A tryptophan on a helix of the target, a DUF5333 domain-containing protein from Celeribacter, is the landmark of this binding site, with hydrophobic and charged side chains nearby. The starting design is a helical minibinder of 65 residues. All structures and effects on binding here are a model's predictions, not measurements.

Target sequence: MTQLKHLTLALALTVGAAAAAELPPLREVKEIDQNMLWAGLAVEVADECPTLEVKKIKGLSFLWGLKNKASSMGYSDDEIRAYVESDSEEARIRRLGEDYVRHAGFDPKTPQGLCAFGESEIAKGTLIGSFLRSTK

Starting binder sequence: MSFRERFIIVFDIADEVKKIAEERGDEEDEEEEEALFKELLLPFLEQNGDDDDDDDAEELRFLLQ

Predicted starting complex, target first:
């Protein structure tokens, strides 16, 4: 004797959850974050060292290029503003800048150390040095 | 001028560039937008006084004559 059984197919499909996070946070985008570090460090050197200043047009043009690069990757203006204006990102990048200055052989905690660092970067022709000019 | 203040200037100019490019039909023309950005920097230089020996600033003044 064959009994017909009820076939209850419980279809629990959890499909298509893979498309939730399309862009990483900007702090994880090396091409943006590393250039933020270089530009931010150049500005910090000029702010703390009275004999160095940032080349104004070059600095602004570089930041505009960086904003456009982030936009071309799909980041909104609001996302870029949030990254630039974030106190925690600023603190993180400042610490990375201090480590860089220290590894270059200078004291990042004194104006004299930052002046010496800035002059060294100018003499070596680095990107950071390219933003800086000695005041007359 | 802080790093944050420099980016605020960049955003303000970028908004104006987008506005002008849209009015001219030059949207998403990177070369035209870059030229507009450089053109709009000139008033900023004049507001900040004696930054006239910046090589980029001298080039910009020449191009705008």
């Amino acid at each position: 004797m064959t009994q017909l059984k009820h076939l209850t197919l419980a279809l629990a499909l959890t499909v298509g959850a893979a498309a939730a996070a399309e862009l990483p946070p900007l702090r994880e985008v090396k091409e943006i974050d590393q250039n933020m570090l270089w530009a931010g460090l150049a500005v910090e050197v000029a702010d703390e060292c009275p004999t160095l200043e940032v080349k104004k047009i070059k600095g602004l043009s570089f930041l505009w290029g960086l904003k456009n690069k982030a936009s071309s990757m799909g980041y909104s203006d609001d996302e870029i503003r949030a990254y630039v204006e974030s106190d925690s990102e600023e603190a993180r990048i400042r610490r990375l800048g201090e480590d860089y200055v220290r590894h270059a052989g200078f004291d990042p905690k004194t104006p004299q150390g930052l002046c010496a660092f800035g002059e060294s970067e100018i003499a070596k022709g680095t990107l950071i040095g390219s933003f800086l000019r000695s005041t007359k | 001028m802080s790093f944050r203040e420099r980016f605020i200037i960049v955003f303000d100019i970028a908004d104006e560039v987008k506005k002008i490019a849209e009015e001219r039909g030059d949207e998403e023309d990177e070369e035209e937008e870059e030229a507009l950005f450089k053109e709009l920097l000139l008033p900023f230089l004049e507001q900040n006084g004696d930054d006239d020996d910046d090589d980029d600033a001298e080039e910009l003044r020449f191009l705008l004559q």

Each round mutates the parent sequence, meaning the best binder so far.

## Round 1: F11L and D53N

F11, in the binder's first helix, rests against target K67, D77, I80 and R81, while loop residue D53 has no lasting contact. Predicted binding improves with F11L and D53N, and this variant becomes the parent sequence.

L11 keeps K67 and R81 and reaches target V84, while N53 meets target K56. Binder F7 gains target L66, and binder D12 forms a salt bridge with R81. The smaller leucine may let the helix settle closer, though either mutation could be responsible.

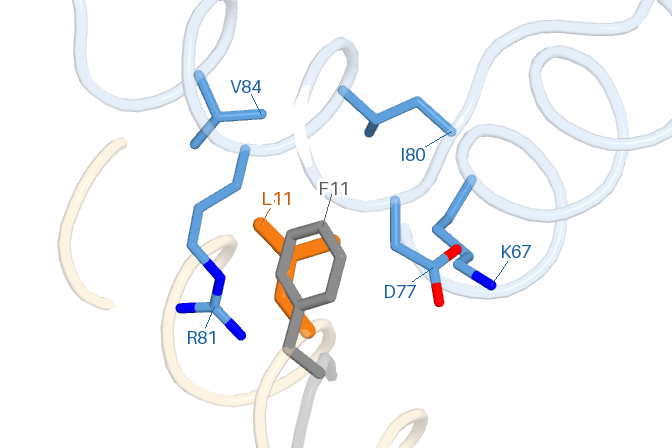
F11L among target K67, D77, I80, R81 and V84, with the old side chain gray, the new one orange and target residues blue. These views use one predicted model apiece and draw its polar contacts as dashes; a bond that most other predictions lack is treated as absent in the text.

## Round 2: R4E, K18L and F37M

In the first helix, R4 forms salt bridges with target D87 and E90, and K18 with target D77. F37, in the second helix, lies on target L60 and W64. The R4E, K18L, F37M variant looks like a far worse binder in the prediction.

The model cannot place it reliably, so its contacts are unknown. Putting glutamate beside acidic residues, losing salt bridges and removing an aromatic ring could all contribute.

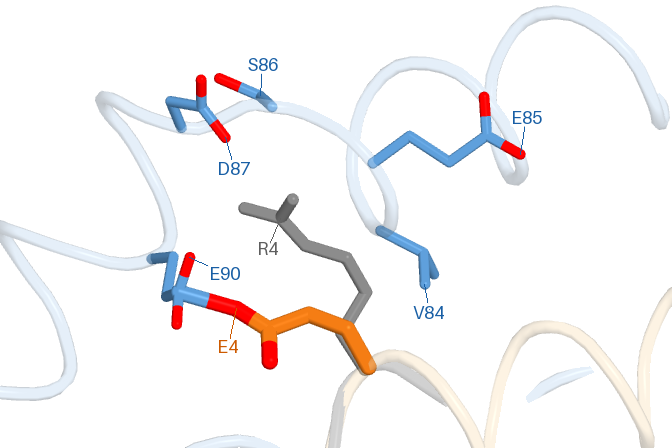
R4E with target V84, E85, S86, D87 and E90.

## Round 3: E34I and L41V

In the second helix, E34 grazes target W64 and L41 leans on target L60. Our model suggests that E34I with L41V hinders recognition of the target.

I34 packs against W64, but the shorter V41 hardly reaches L60, and binder A14 loses W64. The added hydrophobic contact may not repay the packing lost elsewhere.

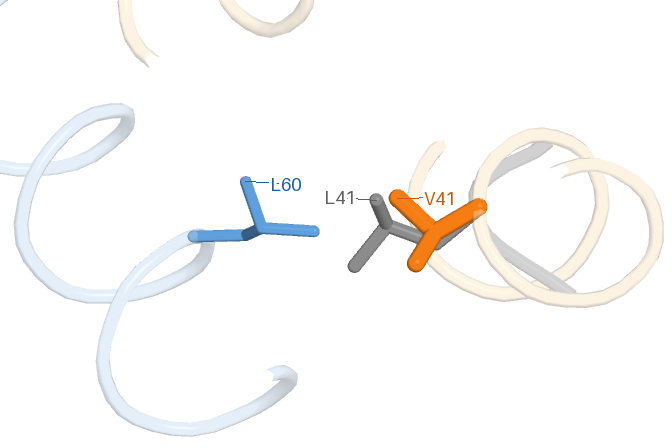
L41V beside target L60.

## Round 4: R4Y

R4 lies along target E85 as well as pairing with D87 and E90. With R4Y, predicted binding holds, and the parent sequence stays.

Y4 rests on target V84 and E90. The salt bridges appear dispensable, perhaps because the ring's packing compensates.

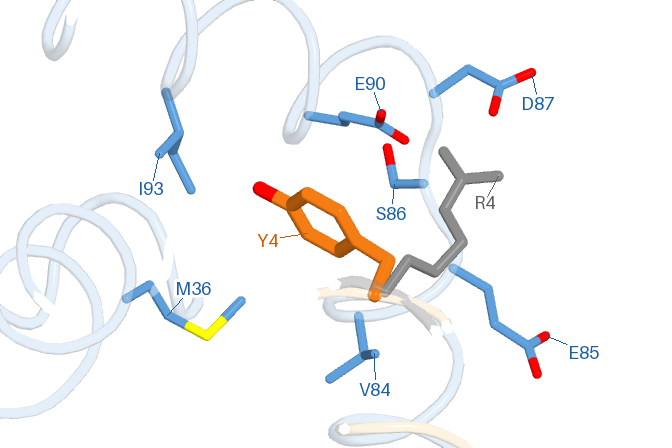
R4Y with target M36, V84, E85, D87 and E90.

## Round 5: E59M

E59, in the binder's third helix, has no consistent target contact. The E59M variant is modelled as neither a better nor a worse binder, and is not kept.

M59 finds no partner either, which probably explains the result, although binder D56 gains a hydrogen bond to the backbone of target I57.

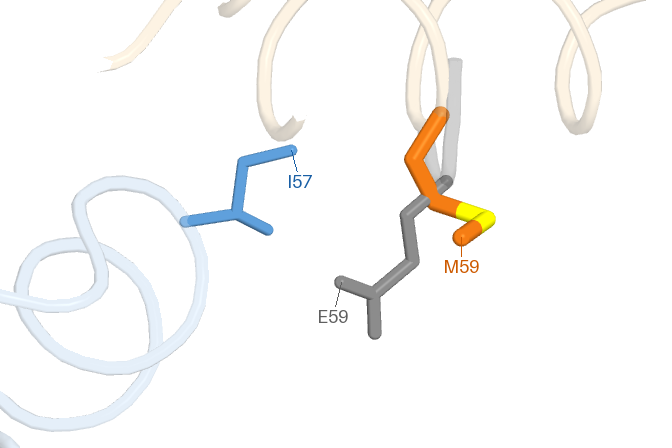
E59M near target I57.

## Round 6: L11Q

Binder L11 sits against target K67, R81 and V84. Our model suggests that L11Q greatly hinders recognition.

Q11 retains only K67. Binder F7 loses target L66, and the salt bridge from binder D12 to R81 disappears. Lysine and arginine have long hydrocarbon stems, so this charged-looking patch probably prefers a nonpolar partner to an amide.

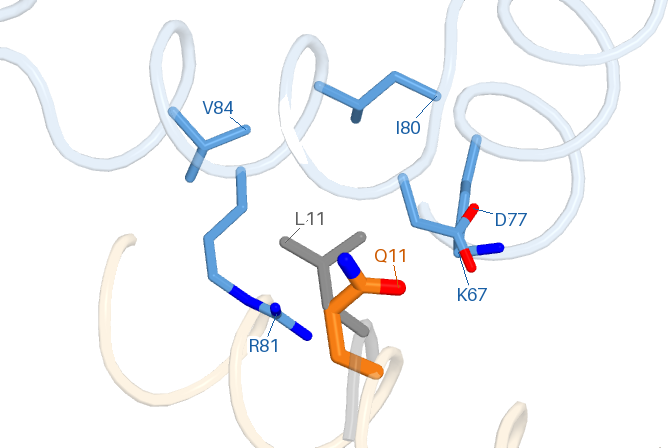
L11Q among target K67, D77, I80, R81 and V84.

## Round 7: F3T, R4Q and A14T

Binder F3 nestles among target M36, A39, G40, V43 and L63, R4 pairs with target D87 and E90, and A14 touches target W64 and K67. With F3T, R4Q and A14T, predicted binding worsens sharply.

T3 reaches only G40. Q4 hydrogen-bonds to the target backbone at V84 and E85, and T14 to W64, while binder K18 loses target D77. The vacated hydrophobic pocket is a likely cost, though the mutations are not separated.

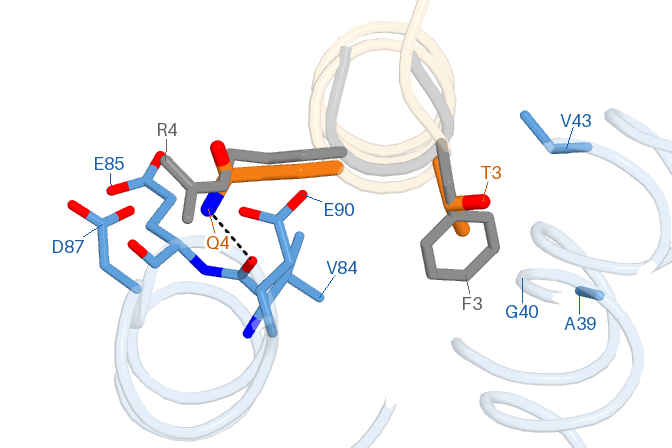
R4Q and F3T with target A39, G40, V43, V84, E85, D87 and E90.

## Round 8: E34D

Binder E34 only brushes target W64. The E34D variant looks like a better binder in the model and becomes the parent sequence.

D34 hydrogen-bonds to W64, and binder R4 gains a hydrogen bond to the backbone of target S86. Aspartate keeps the charge but is a methylene shorter, which probably positions its carboxylate to accept a bond from the indole NH.

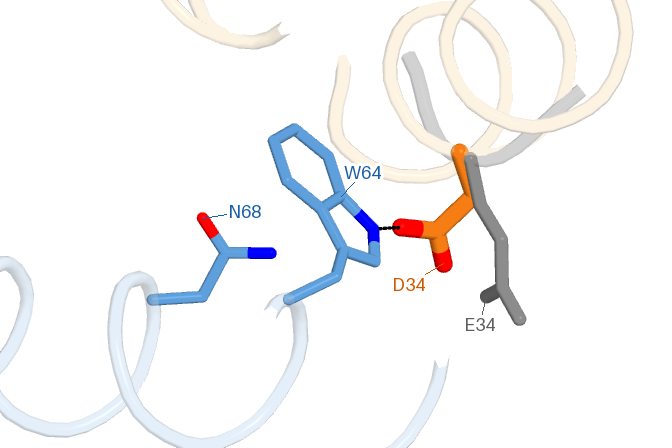
E34D with target W64 and N68.

## Round 9: E33A

Neighbouring binder residue E33 also skims target W64. Our model suggests that E33A leaves recognition about the same, so it is not adopted.

A33 makes equally faint contact, implying that the glutamate contributes little.

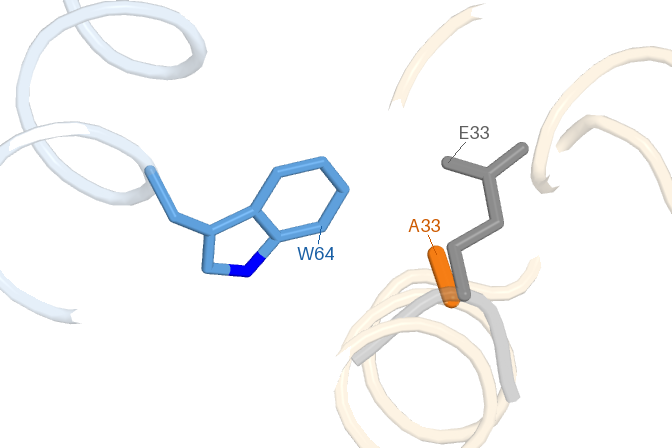
E33A near target W64.

## Round 10: R6M and I9V

In the first helix, R6 touches target V43, while I9 has no persistent contact. Predicted binding holds with R6M and I9V, and the parent sequence is unchanged.

M6 adds target G59 and L60, and V9 just reaches L60. These contacts may be too peripheral to matter.

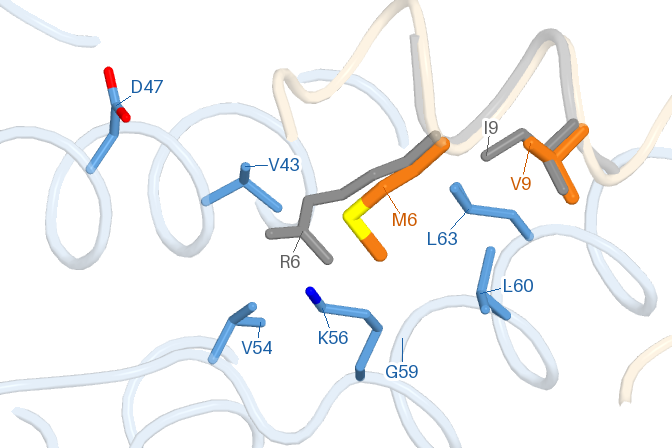
R6M and I9V with target V43, G59, L60 and L63.

## Round 11: L11F and D34N

Binder L11 contacts target K67, R81 and V84, and D34 bonds to target W64. The L11F, D34N variant is predicted to be a worse binder.

F11 regains target D77 and I80 at the expense of V84, and binder F7 loses target L66. N34 hydrogen-bonds to both W64 and target N68. Together with round 1, this hints that leucine fits position 11 better, although losing the charge at 34 could also matter.

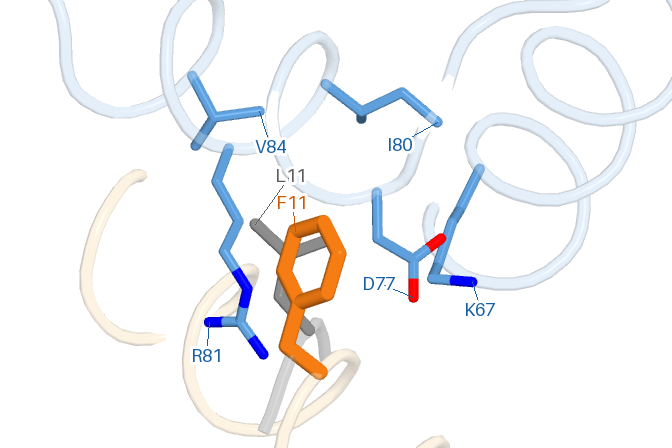
L11F among target K67, D77, I80, R81 and V84.

## Round 12: V10A

V10, in the first helix, fits against target L60, L63 and W64. Our model suggests that V10A severely hinders recognition.

A10 scarcely reaches any of them. Removing valine's branches probably leaves a cavity in the hydrophobic centre of the interface.

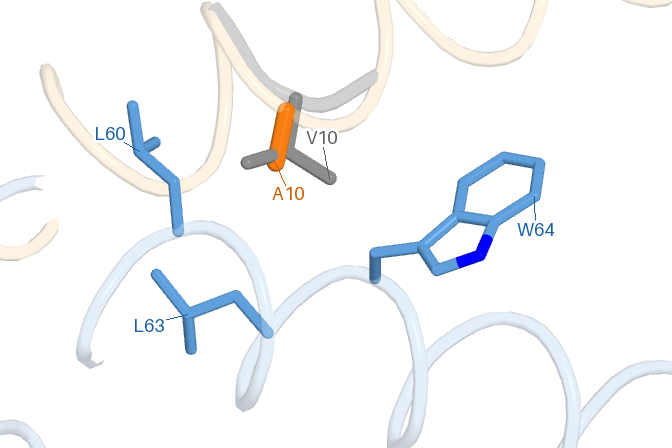
V10A with target L60, L63 and W64.

## Round 13: F3R and R4I

Binder F3 fills the pocket around target M36 and V43, while R4 bonds to target S86, D87 and E90. With F3R and R4I, predicted binding worsens greatly.

R3 keeps only target M36 and G40, and I4 simply rests on E90. Because position 4 tolerates tyrosine, the charge placed in the nonpolar pocket is the likelier cause, though isoleucine may add to it.

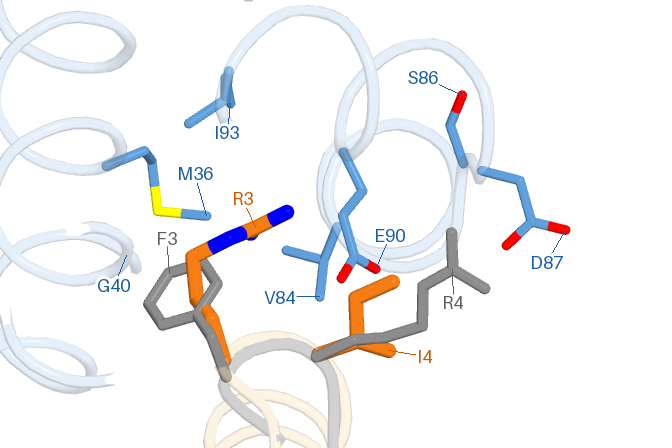
F3R and R4I with target M36, G40, S86, D87 and E90.

## Round 14: F3D and I8H

Binder F3 occupies that same pocket, and I8 lies against target E85. The F3D, I8H variant is modelled as a far worse binder.

H8 adds a hydrogen bond to E85, but D3 touches only target G40 and V43. Aspartate is small and costly to strip of water, so it probably suits the pocket poorly.

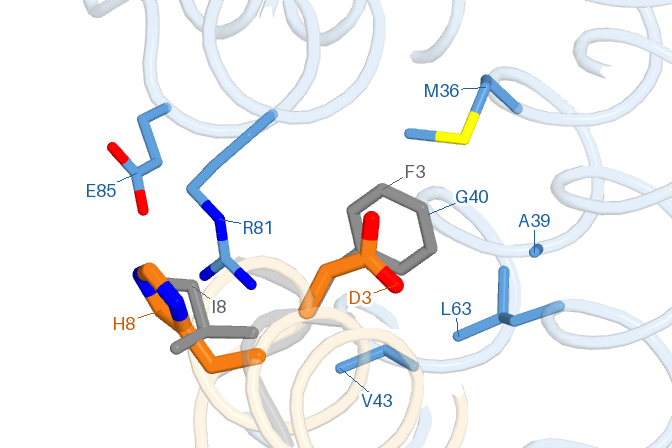
F3D and I8H with target M36, A39, G40, V43, L63 and E85.

## Round 15: R6M

Binder R6, resting on target V43, now changes alone. Our model suggests that R6M makes little difference to recognition, and R6 stays.

M6 again extends to target G59 and L60. Arginine's stem may already supply the packing that is useful here.

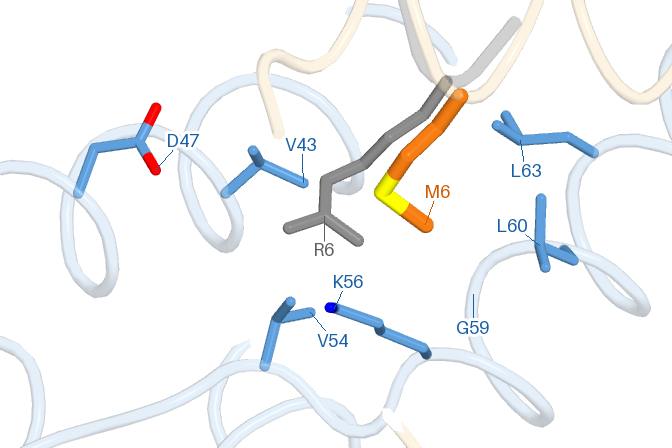
R6M with target V43, G59, L60 and L63.

## Round 16: E33R, L41I and D52F

Binder E33 grazes target W64, L41 leans on target L60, and loop residue D52 has no stable contact. With E33R, L41I and D52F, predicted binding improves greatly, giving a new parent sequence.

F52 packs against target I57, and I41 lightly touches I57 and L60. Binder F37 gains target L60 and S61, and binder L45 also gains L60. Better coverage of this hydrophobic patch may explain the gain, though no mutation is isolated. R33 sits near target K67, a like charge, which suggests no obvious benefit.

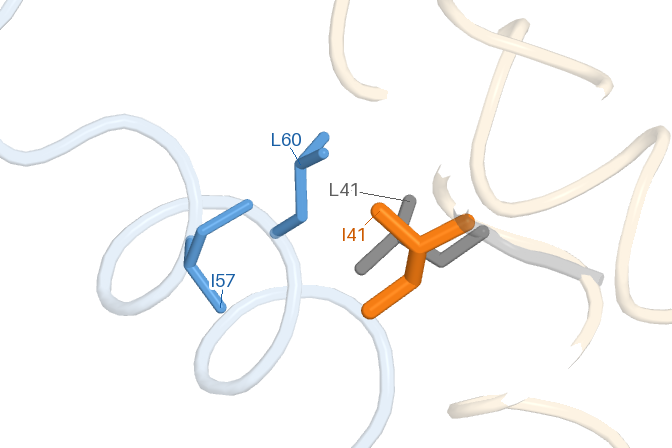
L41I with target I57 and L60.

## Round 17: D12N

Binder D12 forms a salt bridge with target R81. The D12N variant looks neither better nor worse in the prediction, and is not carried forward.

N12 hydrogen-bonds to R81, so a neutral polar partner seems sufficient.

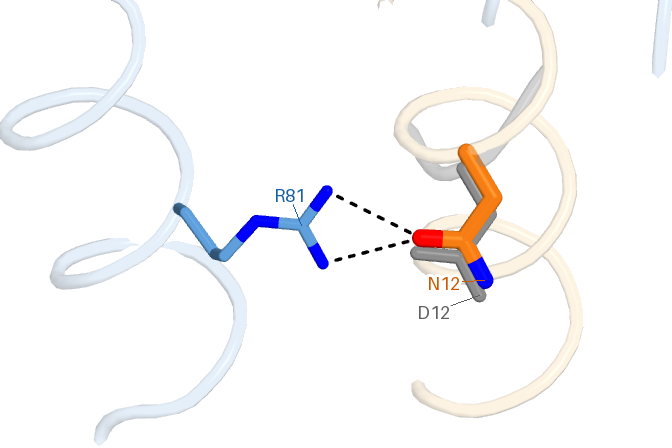
D12N beside target R81.

## Round 18: K19A, R33A and I41L

Binder K19 has no regular contact, R33 lies near target K67, and I41 skims target I57 and L60. Our model suggests that K19A, R33A and I41L together hinder recognition.

A19 remains out of contact, A33 grazes target W64, and L41 packs against I57 and L60. Further away, binder D50 and E59 lose their polar bonds to target K56. The local contacts do not explain the decline, but since F52 remains, round 16 may owe something to R33 or I41.

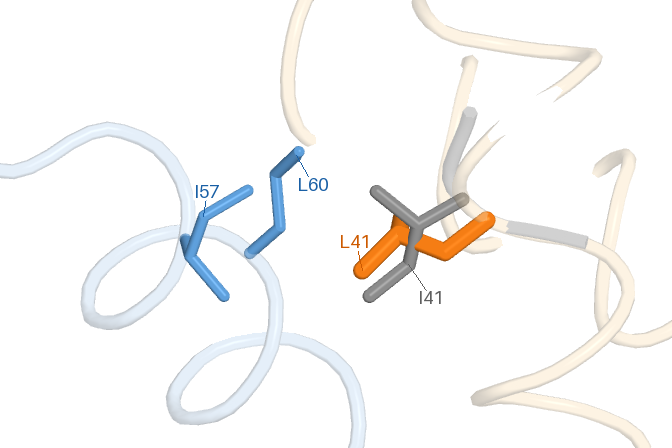
I41L with target I57 and L60.

## What the target wants

The best design comes from round 16 and carries F11L, E33R, E34D, L41I, D52F and D53N. It is predicted to bind far better than the start, with a confidently modelled interface.

Final binder sequence: MSFRERFIIVLDIADEVKKIAEERGDEEDEEERDALFKELILPFLEQNGDDFNDDDAEELRFLLQ

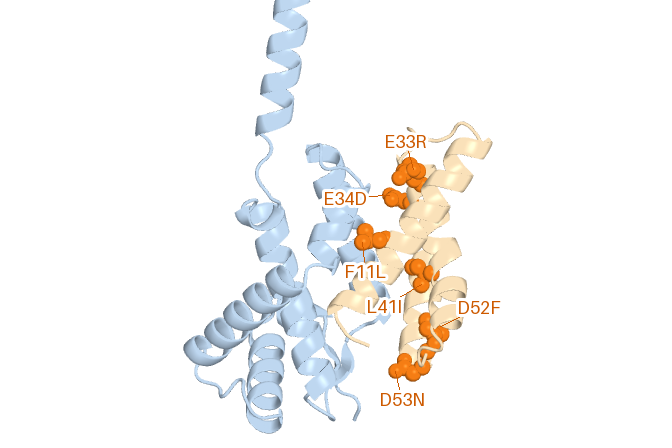
The final complex, with the target pale blue, the binder pale orange and side chains that differ from the start as orange spheres.

The predictions favor a hydrophobic face on the binder's first helix: F3 in the pocket around target M36 and V43, F7 against target L63, L66 and V84, V10 against target L60, L63 and W64, and L11 against target K67, R81 and V84. Single mutations support positions 10 and 11. The case for F3 rests on combined mutations, and that for F7 on contacts alone.

In the second helix, they favor a short hydrogen-bond acceptor at 34, best shown for aspartate, facing target W64. Binder F37, L45 and F52 cover the surface around target I57 and L60, and R33, I41 and F52 are best kept as a set. Binder positions 4, 6, 12 and 59 each accept an uncharged substitute.

The predictions argue against shrinking V10, making position 11 polar, or putting small polar or charged side chains at 3. An acid at 4, facing target D87 and E90, is also suspect. Added hydrogen bonds at the edges do not appear to make up for lost packing in the core.